# Antibody variants against a Paenibacillus ferredoxin

The antibody Fv studied here covers a patch of a 2Fe-2S ferredoxin from Paenibacillus where strands rich in acidic residues meet loops carrying proline, histidine, asparagine and aliphatic side chains. All structures and binding effects described here are computed, not measured.

Target sequence: MKEIELGPEERFTDLPAEVEVESQKYWILKNDELGSYRLVSRKCPHAGGLVEEESGELVCPLHDWEFDSHSGVCLNVPSKSLTAYTIIVKDGLLVAQM

Starting design: VH: QVQLQESGPGLVKPSETLSLTCTVSGFSISGSRLHWVRQAPGKGLEWLGVILRSGITNYNTPFTSRLTISVDTSKNQFSLKLSSVTAADTAVYYCARSRQTAFVHWGQGTLVTVSS VL: EIVLTQSPDFQSVTPKEKVTITCRASQSVYTVLHWYQQKPDQSPKLLIKHGSTLQSGIPSRFSGSGSGTDFTLTINSLEAEDAATYYCQQNGGSIKTFGQGTKLEIK

In silico complex, binder last:
């Protein structure tokens, strides 16, 4: 496991927010009920489409696969999911645990 | 309260472009998956296509060369244009919103007749 | 393209009877199969999503079952108001499709 610093928490007030880590695109998501953050891959496991965010829902535009914003599980094909990582808050910074 | 309402001309001449607008309220259009579905008189439902937040569209195969779906977020509207229409395009046209793969909200539908 | 074939196309039914409508997909759609009711001159209404999840406000006499390729909509005690056309719809493929419809009429 490695830790990747994403930036100060106050920078991420308009969520979800796109970030790039090691040349791969992710969404930073917040579970408003728990106050916790997650890093979710934008790469669709079906055909590699770039997953979009729509009103708290994650969707791949190539084949309209939808993903649960909390677990990353595909609602269309529950055996598939987006890669997801924990984000912790450390000294006021969001840190992905990859 | 979520509402979708279709509007546009009820009569279109053959070879012209059918143009419809769906006006939405009660939800964010920019964060929604928005569809057009039609139903020829006495026939079943036919999915035409969808537009996503990114502006990316996915069209049913027979319509890929004739169909354009677009969105105007400032007006809370999305639109359908179907070019080169024939009598076979006579139908009730519905706009619809999907959530979790299902069409959860539908407009009331508007009949478009293609006739000389 | 995933073809959905409903059975029967038409059924005349006595009130209080149990009605079963089937939908067969040409390939697996997992559980991503939805049922709609359409009354004359009205828009479709979602009854059941993901094979078996009954939507809020839909009477409990409606139920759905199945996964993969074979799905069933059941009305356990038909009411006169249930006279309508019923459609299944899949979203497991890139192209969304509907079954051809099943029309129920009251005897």
């Amino acid at each position: 496991m490695k830790e990747i610093e994403l930036g100060p928490e106050e920078r991420f007030t308009d969520l979800p927010a796109e970030v790039e880590v090691e040349s791969q695109k992710y969404w930073i998501l917040k579970n408003d009920e728990l106050g916790s953050y997650r890093l979710v891959s934008r790469k669709c496991p079906h055909a590699g489409g770039l997953v979009e965010e729509e009103s708290g829902e994650l969707v791949c535009p190539l084949h309209d696969w939808e993903f649960d914003s909390h677990s990353g599980v595909c609602l269309n094909v529950p055996s598939k999911s987006l890669t997801a990582y924990t984000i912790i808050v450390k000294d006021g910074l969001l840190v992905a645990q990859m | 309260q979520v509402q979708l309402q279709e509007s546009g001309p009820g009569l279109v001449k053959p070879s012209e472009t059918l143009s419809l607008t769906c006006t939405v309220s009660g939800f964010s259009i920019s964060g929604s998956r928005l569809h057009w579905v039609r139903q020829a008189p006495g026939k079943g439902l036919e999915w035409l296509g969808v537009i996503l937040r990114s502006g990316i569209t996915n069209y049913n195969t027979p319509f890929t060369s004739r169909l354009t779906i677009s969105v105007d977020t400032s007006k809370n509207q999305f639109s359908l244009k179907l070019s080169s229409v024939t009598a076979a395009d006579t139908a009730v046209y519905y706009c619809a919103r999907s959530r979790q793969t299902a069409f959860v909200h539908w407009g009331q539908g508007t009949l478009v007749t293609v006739s000389s | 393209e995933i073809v959905l074939t409903q059975s029967p196309d038409f059924q005349s039914v006595t009130p209080k009877e149990k009605v079963t409508i089937t939908c067969r997909a040409s390939q697996s759609v997992y559980t991503v199969l939805h049922w709609y009711q359409q009354k004359p001159d009205q828009s479709p209404k979602l009854l059941i999503k993901h094979g078996s999840t009954l939507q809020s406000g839909i009477p409990s006499r409606f139920s759905g079952s199945g996964s993969g390729t074979d799905f069933t909509l059941t009305i356990n005690s038909l009411e006169a108001e249930d006279a309508a056309t019923y459609y299944c719809q899949q979203n497991g493929g890139s192209i969304k499709t509907f079954g051809q419809g099943t029309k129920l009429e009251i005897k």

Numbering is sequential along each chain, not by an antibody scheme. At the start, heavy-chain Arg33 and Arg99 form salt bridges with target Glu66 and Glu57, respectively, and light-chain Lys96 pairs with target Asp64. Each variant is built on the best design so far and compared with it.

## Loops of both chains

The first variant combines heavy-chain Thr101Met with light-chain Tyr30Trp/Gly93Arg. The Thr101 backbone hydrogen-bonds to target Glu66, Tyr30 rests against target Val77, and Gly93 has no consistent partner. Predicted affinity decreases sharply, and the starting design stays. The complex cannot be modelled reliably; three larger side chains may crowd the interface.

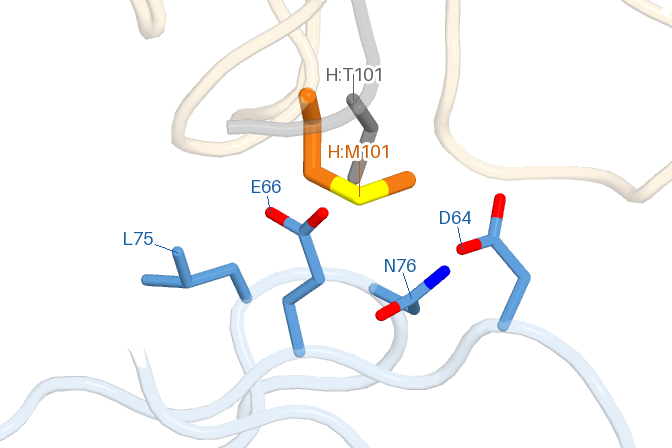
Heavy-chain Thr101Met near target Glu66 and Leu75, with the old side chain gray, the new one orange and target residues blue. The close-ups each come from a single predicted structure, whose polar contacts are dashed; a bond that most other predictions lack is treated as absent in the text.

Heavy-chain Gly31Asn/Ser54Gly comes with light-chain Asn91Ile. Gly31 grazes target Glu54 and Ser55, Ser54 makes no lasting contact, and the Asn91 backbone hydrogen-bonds to target Asn76. Predicted binding is reduced, and the variant is dropped. Its placement is too uncertain to show why.

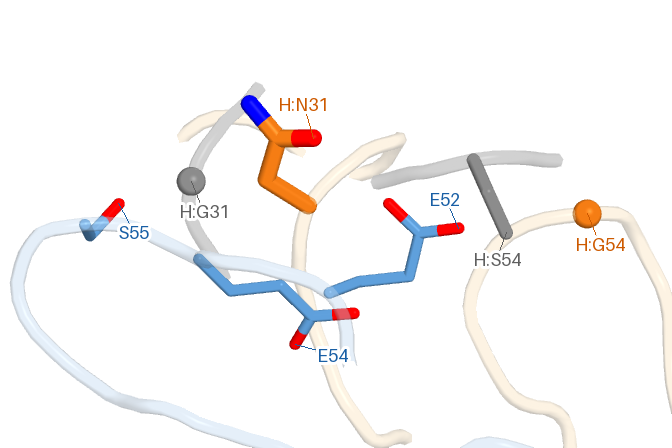
Heavy-chain Gly31Asn/Ser54Gly with target Glu52, Glu54 and Ser55.

Heavy-chain Val104Ala trims a CDR-H3 residue that has no regular contact with the target. This is predicted to weaken binding, so valine stays. No dependable binding orientation emerges, but valine may help support the loop from within the antibody.

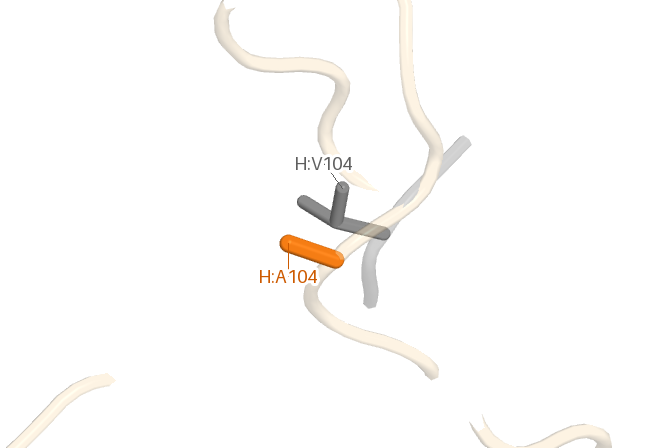
Heavy-chain Val104Ala, with no target residue near enough to draw.

## Around the acidic strands

In heavy-chain Ser32Phe/His35Tyr/Asn58Leu, the original Ser32 brushes target Glu54, while His35 and Asn58 lack stable target contacts. The modelled interface improves, making this the best design so far. Tyr35 hydrogen-bonds to target Asp64 and lies against it, Leu58 meets target His63 and Asp64, and Phe32 remains peripheral. Heavy-chain Ser54 gains hydrogen bonds to target Glu52, and heavy-chain Arg97 a salt bridge to target Glu54. Broader coverage probably helps, though no single substitution can be credited.

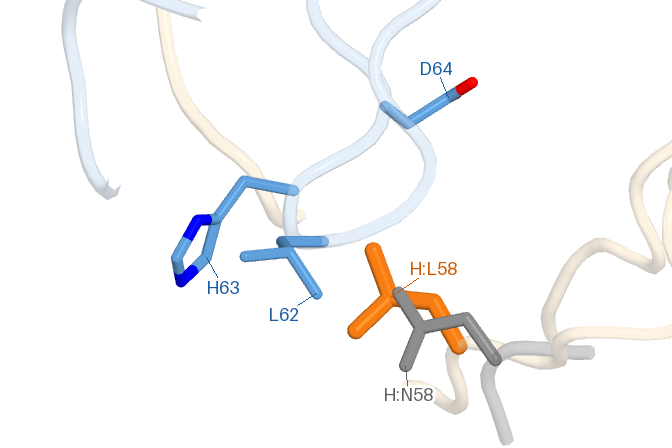
Heavy-chain Asn58Leu beside target Leu62, His63 and Asp64.

Heavy-chain Phe32His/Arg33Val is paired with light-chain Ser94Tyr. Phe32 skims target Glu54, Ser94 contacts target His63, and Arg33 sits against target Val59 while forming salt bridges with target Glu54, Glu57 and Glu66. Predicted binding is much weaker, and the variant is discarded. There is no trustworthy model of the complex, but removing a positive charge from among carboxylates is a likely cause.

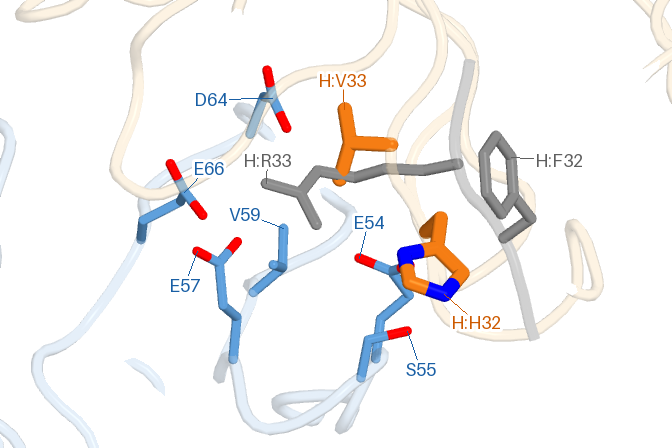
Heavy-chain Phe32His/Arg33Val, overlaid on the earlier design's pose, near target Glu54, Glu57, Val59 and Glu66.

Next is heavy-chain Arg53Lys/Ser98Gln. Arg53 bonds to both the backbone and carboxylate of target Glu53, while Ser98 lightly touches target Glu57 and Glu66. Predicted affinity increases, and both substitutions are carried forward. Lys53 keeps the arginine's contacts, and Gln98 makes only glancing ones. The backbone of heavy-chain Gln100 gains a hydrogen bond to target Glu66, suggesting a better-seated CDR-H3.

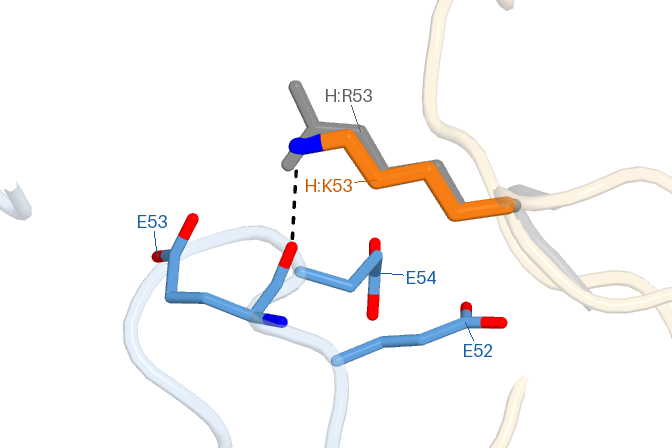
Heavy-chain Arg53Lys alongside target Glu52, Glu53 and Glu54.

## The flanking loops and the centre

Heavy-chain Phe32Ser accompanies light-chain Val32Thr/Asn91Thr. Phe32 only grazes target Glu54, whereas Val32 leans on target Asn76 and Asn91 hydrogen-bonds to it through backbone and side chain. The modelled interface deteriorates markedly, and none is kept. Light-chain Thr32 makes little contact, and Thr91 retains only the backbone bond. Several heavy-chain contacts also disappear, so loosening across both chains may outweigh new hydrogen bonds elsewhere.

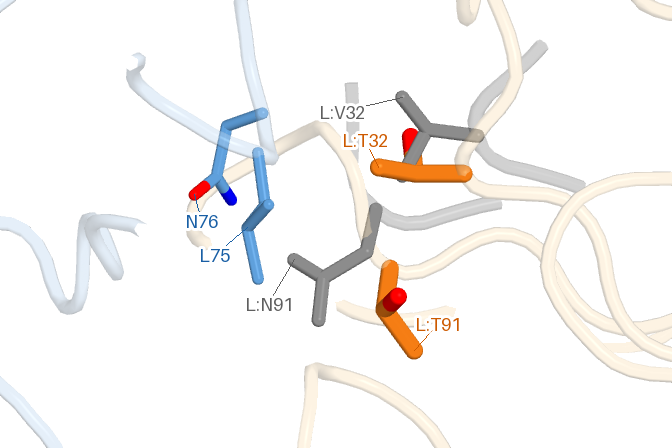
Light-chain Val32Thr/Asn91Thr facing target Leu75 and Asn76.

Heavy-chain Leu58Asn/Gln98Ser restores two starting residues. Leu58 lies along target Pro61 through Asp64, and Gln98 just reaches target Glu57, Asp64 and Glu66. Predicted binding is weaker, so leucine and glutamine remain. Asn58 hydrogen-bonds to the backbone of target Pro61 and Leu62, while heavy-chain Arg97 and Arg99 lose bonds to target Ser55 and Glu54, respectively. Lost nonpolar packing or a shifted CDR-H3 could be responsible.

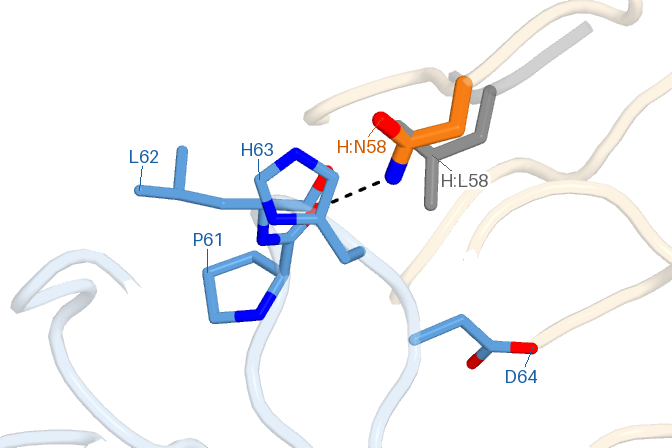
Heavy-chain Leu58Asn against target Pro61, Leu62, His63 and Asp64.

Heavy-chain Arg33Tyr and light-chain Val32Phe introduce aromatic rings. Arg33 now pairs with target Glu54, Glu57, Asp64 and Glu66, and Val32 contacts target Asn76. Predicted affinity decreases greatly, and the variant is set aside. Its orientation is unresolved; neutral tyrosine cannot replace salt bridges, and phenylalanine may also be too bulky.

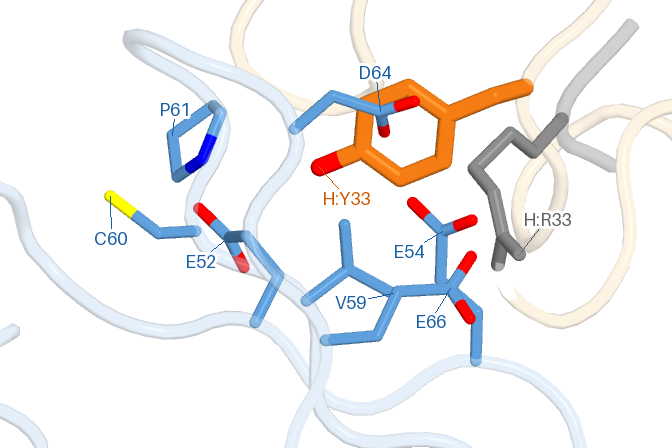
Heavy-chain Arg33Tyr among target Glu54, Val59, Asp64 and Glu66.

## The surface around target Pro61 and Asp64

Heavy-chain Leu52Ser shortens a CDR-H2 side chain that rests on target Val59 and Pro61. Predicted binding is improved, giving a new best design so far. Ser52 itself hardly meets the target, and heavy-chain Leu58 loses some packing, but the heavy-chain Lys53 backbone gains a hydrogen bond to target Glu52. The smaller residue may let the loop settle against the strand.

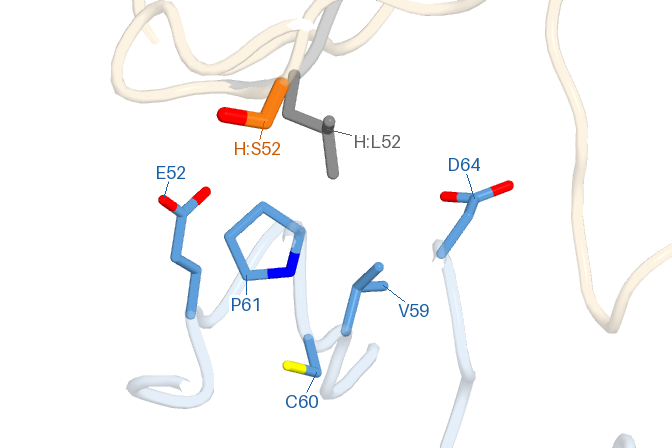
Heavy-chain Leu52Ser near target Glu52, Val59 and Pro61.

Heavy-chain Val50Arg/Ser52Arg/Lys53Arg adds positive charge to CDR-H2. Val50 contacts target Asp64, Ser52 skims target Glu52 and Pro61, and Lys53 bonds to target Glu52 and Glu53. The combination is predicted to weaken binding substantially and is not retained. Arg50 and Arg52 both form salt bridges with target Asp64, but heavy-chain Arg33 loses its own, and position 53 loses its bonds. The added arginines probably compete with existing interactions.

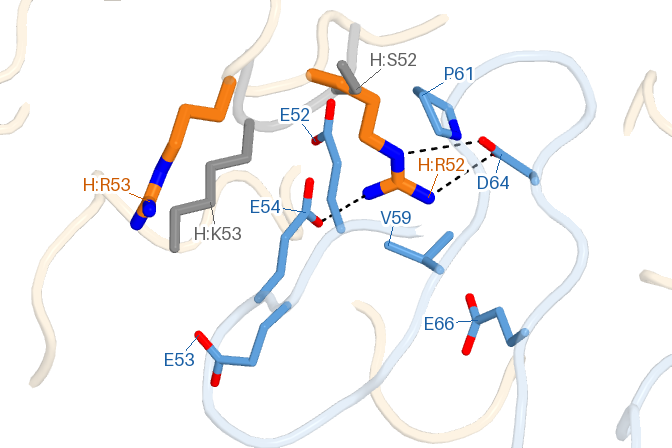
Heavy-chain Ser52Arg/Lys53Arg with target Glu52, Glu53, Glu54 and Asp64.

Heavy-chain Tyr35His replaces the ring that contacts and hydrogen-bonds to target Asp64. Predicted binding is essentially unchanged, and tyrosine stays. His35 scarcely reaches the aspartate, but heavy-chain Gln98 gains hydrogen bonds to target Asp64 and Glu66, which may compensate.

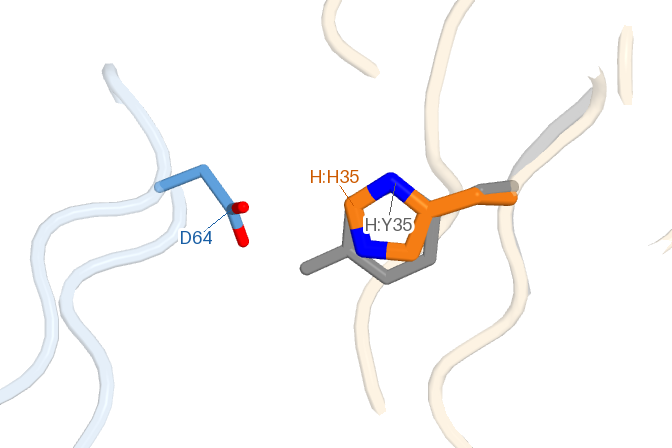
Heavy-chain Tyr35His next to target Asp64.

Heavy-chain Val50Ser/Ser54Phe/Leu58Gln alters residues that respectively touch target Asp64, hydrogen-bond to target Glu52 and lie against target His63. Predicted affinity decreases, leaving the best design so far in place. Ser50 loses contact, Phe54 trades the hydrogen bond for packing, and Gln58 still meets the histidine. The lost contact and hydrogen bond plausibly explain the decline.

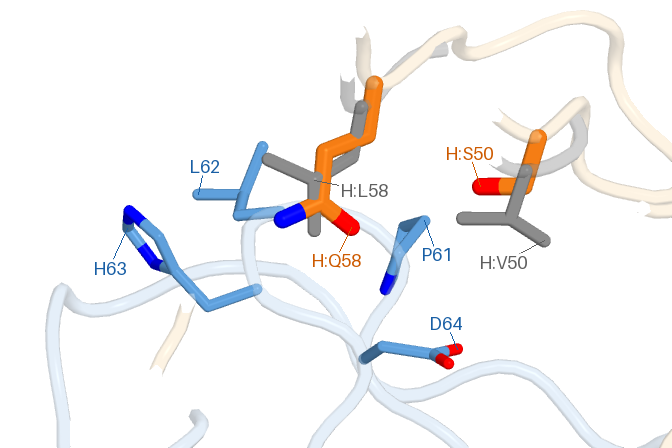
Heavy-chain Val50Ser/Leu58Gln near target Pro61, His63 and Asp64.

## Target Asn76 and the acidic cluster

Light-chain Val32Ala shrinks the side chain resting on target Asn76. Predicted affinity stays about the same, and valine is retained. Ala32 only brushes target Leu75 and Asn76, and heavy-chain Arg33 loses its salt bridge to target Asp64. Neither that bridge nor the valine's packing appears essential.

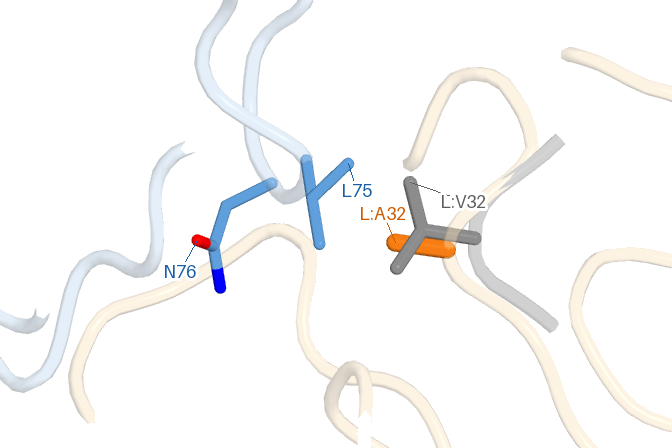
Light-chain Val32Ala beside target Leu75 and Asn76.

Heavy-chain Arg33Ala/Tyr35His is combined with light-chain Asn91Thr. Arg33 engages the target's acidic cluster, Tyr35 bonds to target Asp64, and the Asn91 backbone bonds to target Asn76. Predicted binding is greatly reduced, and the variant is dropped. It cannot be placed with confidence. Since Tyr35His alone is tolerated, loss of the arginine is a likely cause, although Asn91Thr may contribute.

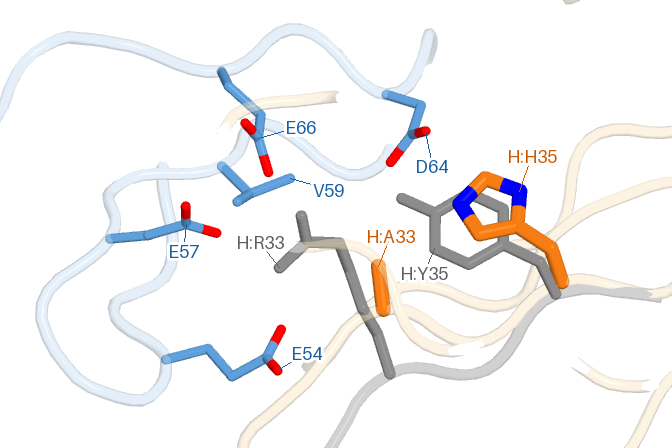
Heavy-chain Arg33Ala/Tyr35His, overlaid on the earlier design's pose, with target Glu54, Glu57, Asp64 and Glu66.

## The whole interface

The best design overall carries heavy-chain Ser32Phe/His35Tyr/Leu52Ser/Arg53Lys/Asn58Leu/Ser98Gln and the original light chain. Its interface is modelled with confidence, and predicted binding is much stronger than at the start.

Final design: VH: QVQLQESGPGLVKPSETLSLTCTVSGFSISGFRLYWVRQAPGKGLEWLGVISKSGITLYNTPFTSRLTISVDTSKNQFSLKLSSVTAADTAVYYCARQRQTAFVHWGQGTLVTVSS VL: EIVLTQSPDFQSVTPKEKVTITCRASQSVYTVLHWYQQKPDQSPKLLIKHGSTLQSGIPSRFSGSGSGTDFTLTINSLEAEDAATYYCQQNGGSIKTFGQGTKLEIK

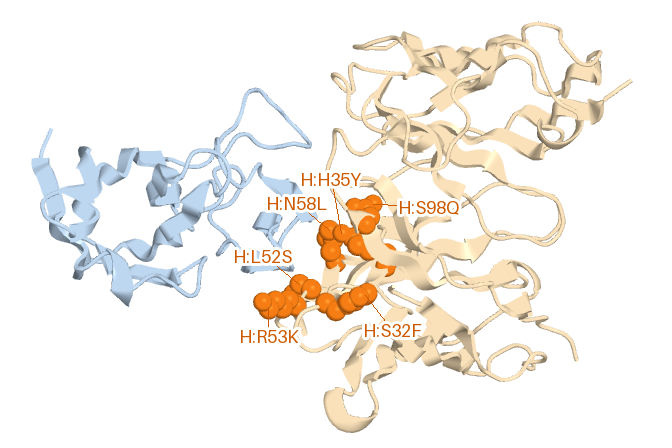
The final complex, with the target pale blue, the binder pale orange and side chains that differ from the start as orange spheres.

The predictions favor well-placed positive charge. Heavy-chain Arg33 sits among target Glu54, Glu57, Asp64 and Glu66, supported by heavy-chain Lys53, Arg97 and Arg99 and light-chain Lys96. Every variant replacing Arg33 has much weaker predicted binding, although each carries other substitutions too.

In heavy-chain CDR-H2, the models prefer a small serine to leucine at 52. On the evidence of combined substitutions, they also favor a hydrogen-bonding serine at 54 and aliphatic residues at 50 and 58. The backbone of heavy-chain Gln100 and Thr101 holds target Glu66, while light-chain Tyr30 and Asn91 cover the loop around target Asn76 and Val77. Heavy-chain position 35 accepts tyrosine or histidine, and light-chain position 32 valine or alanine.

The predictions argue against crowding CDR-H2 with arginines, trimming heavy-chain Val104 to alanine and, less certainly, replacing light-chain Asn91 or enlarging several loop residues at once.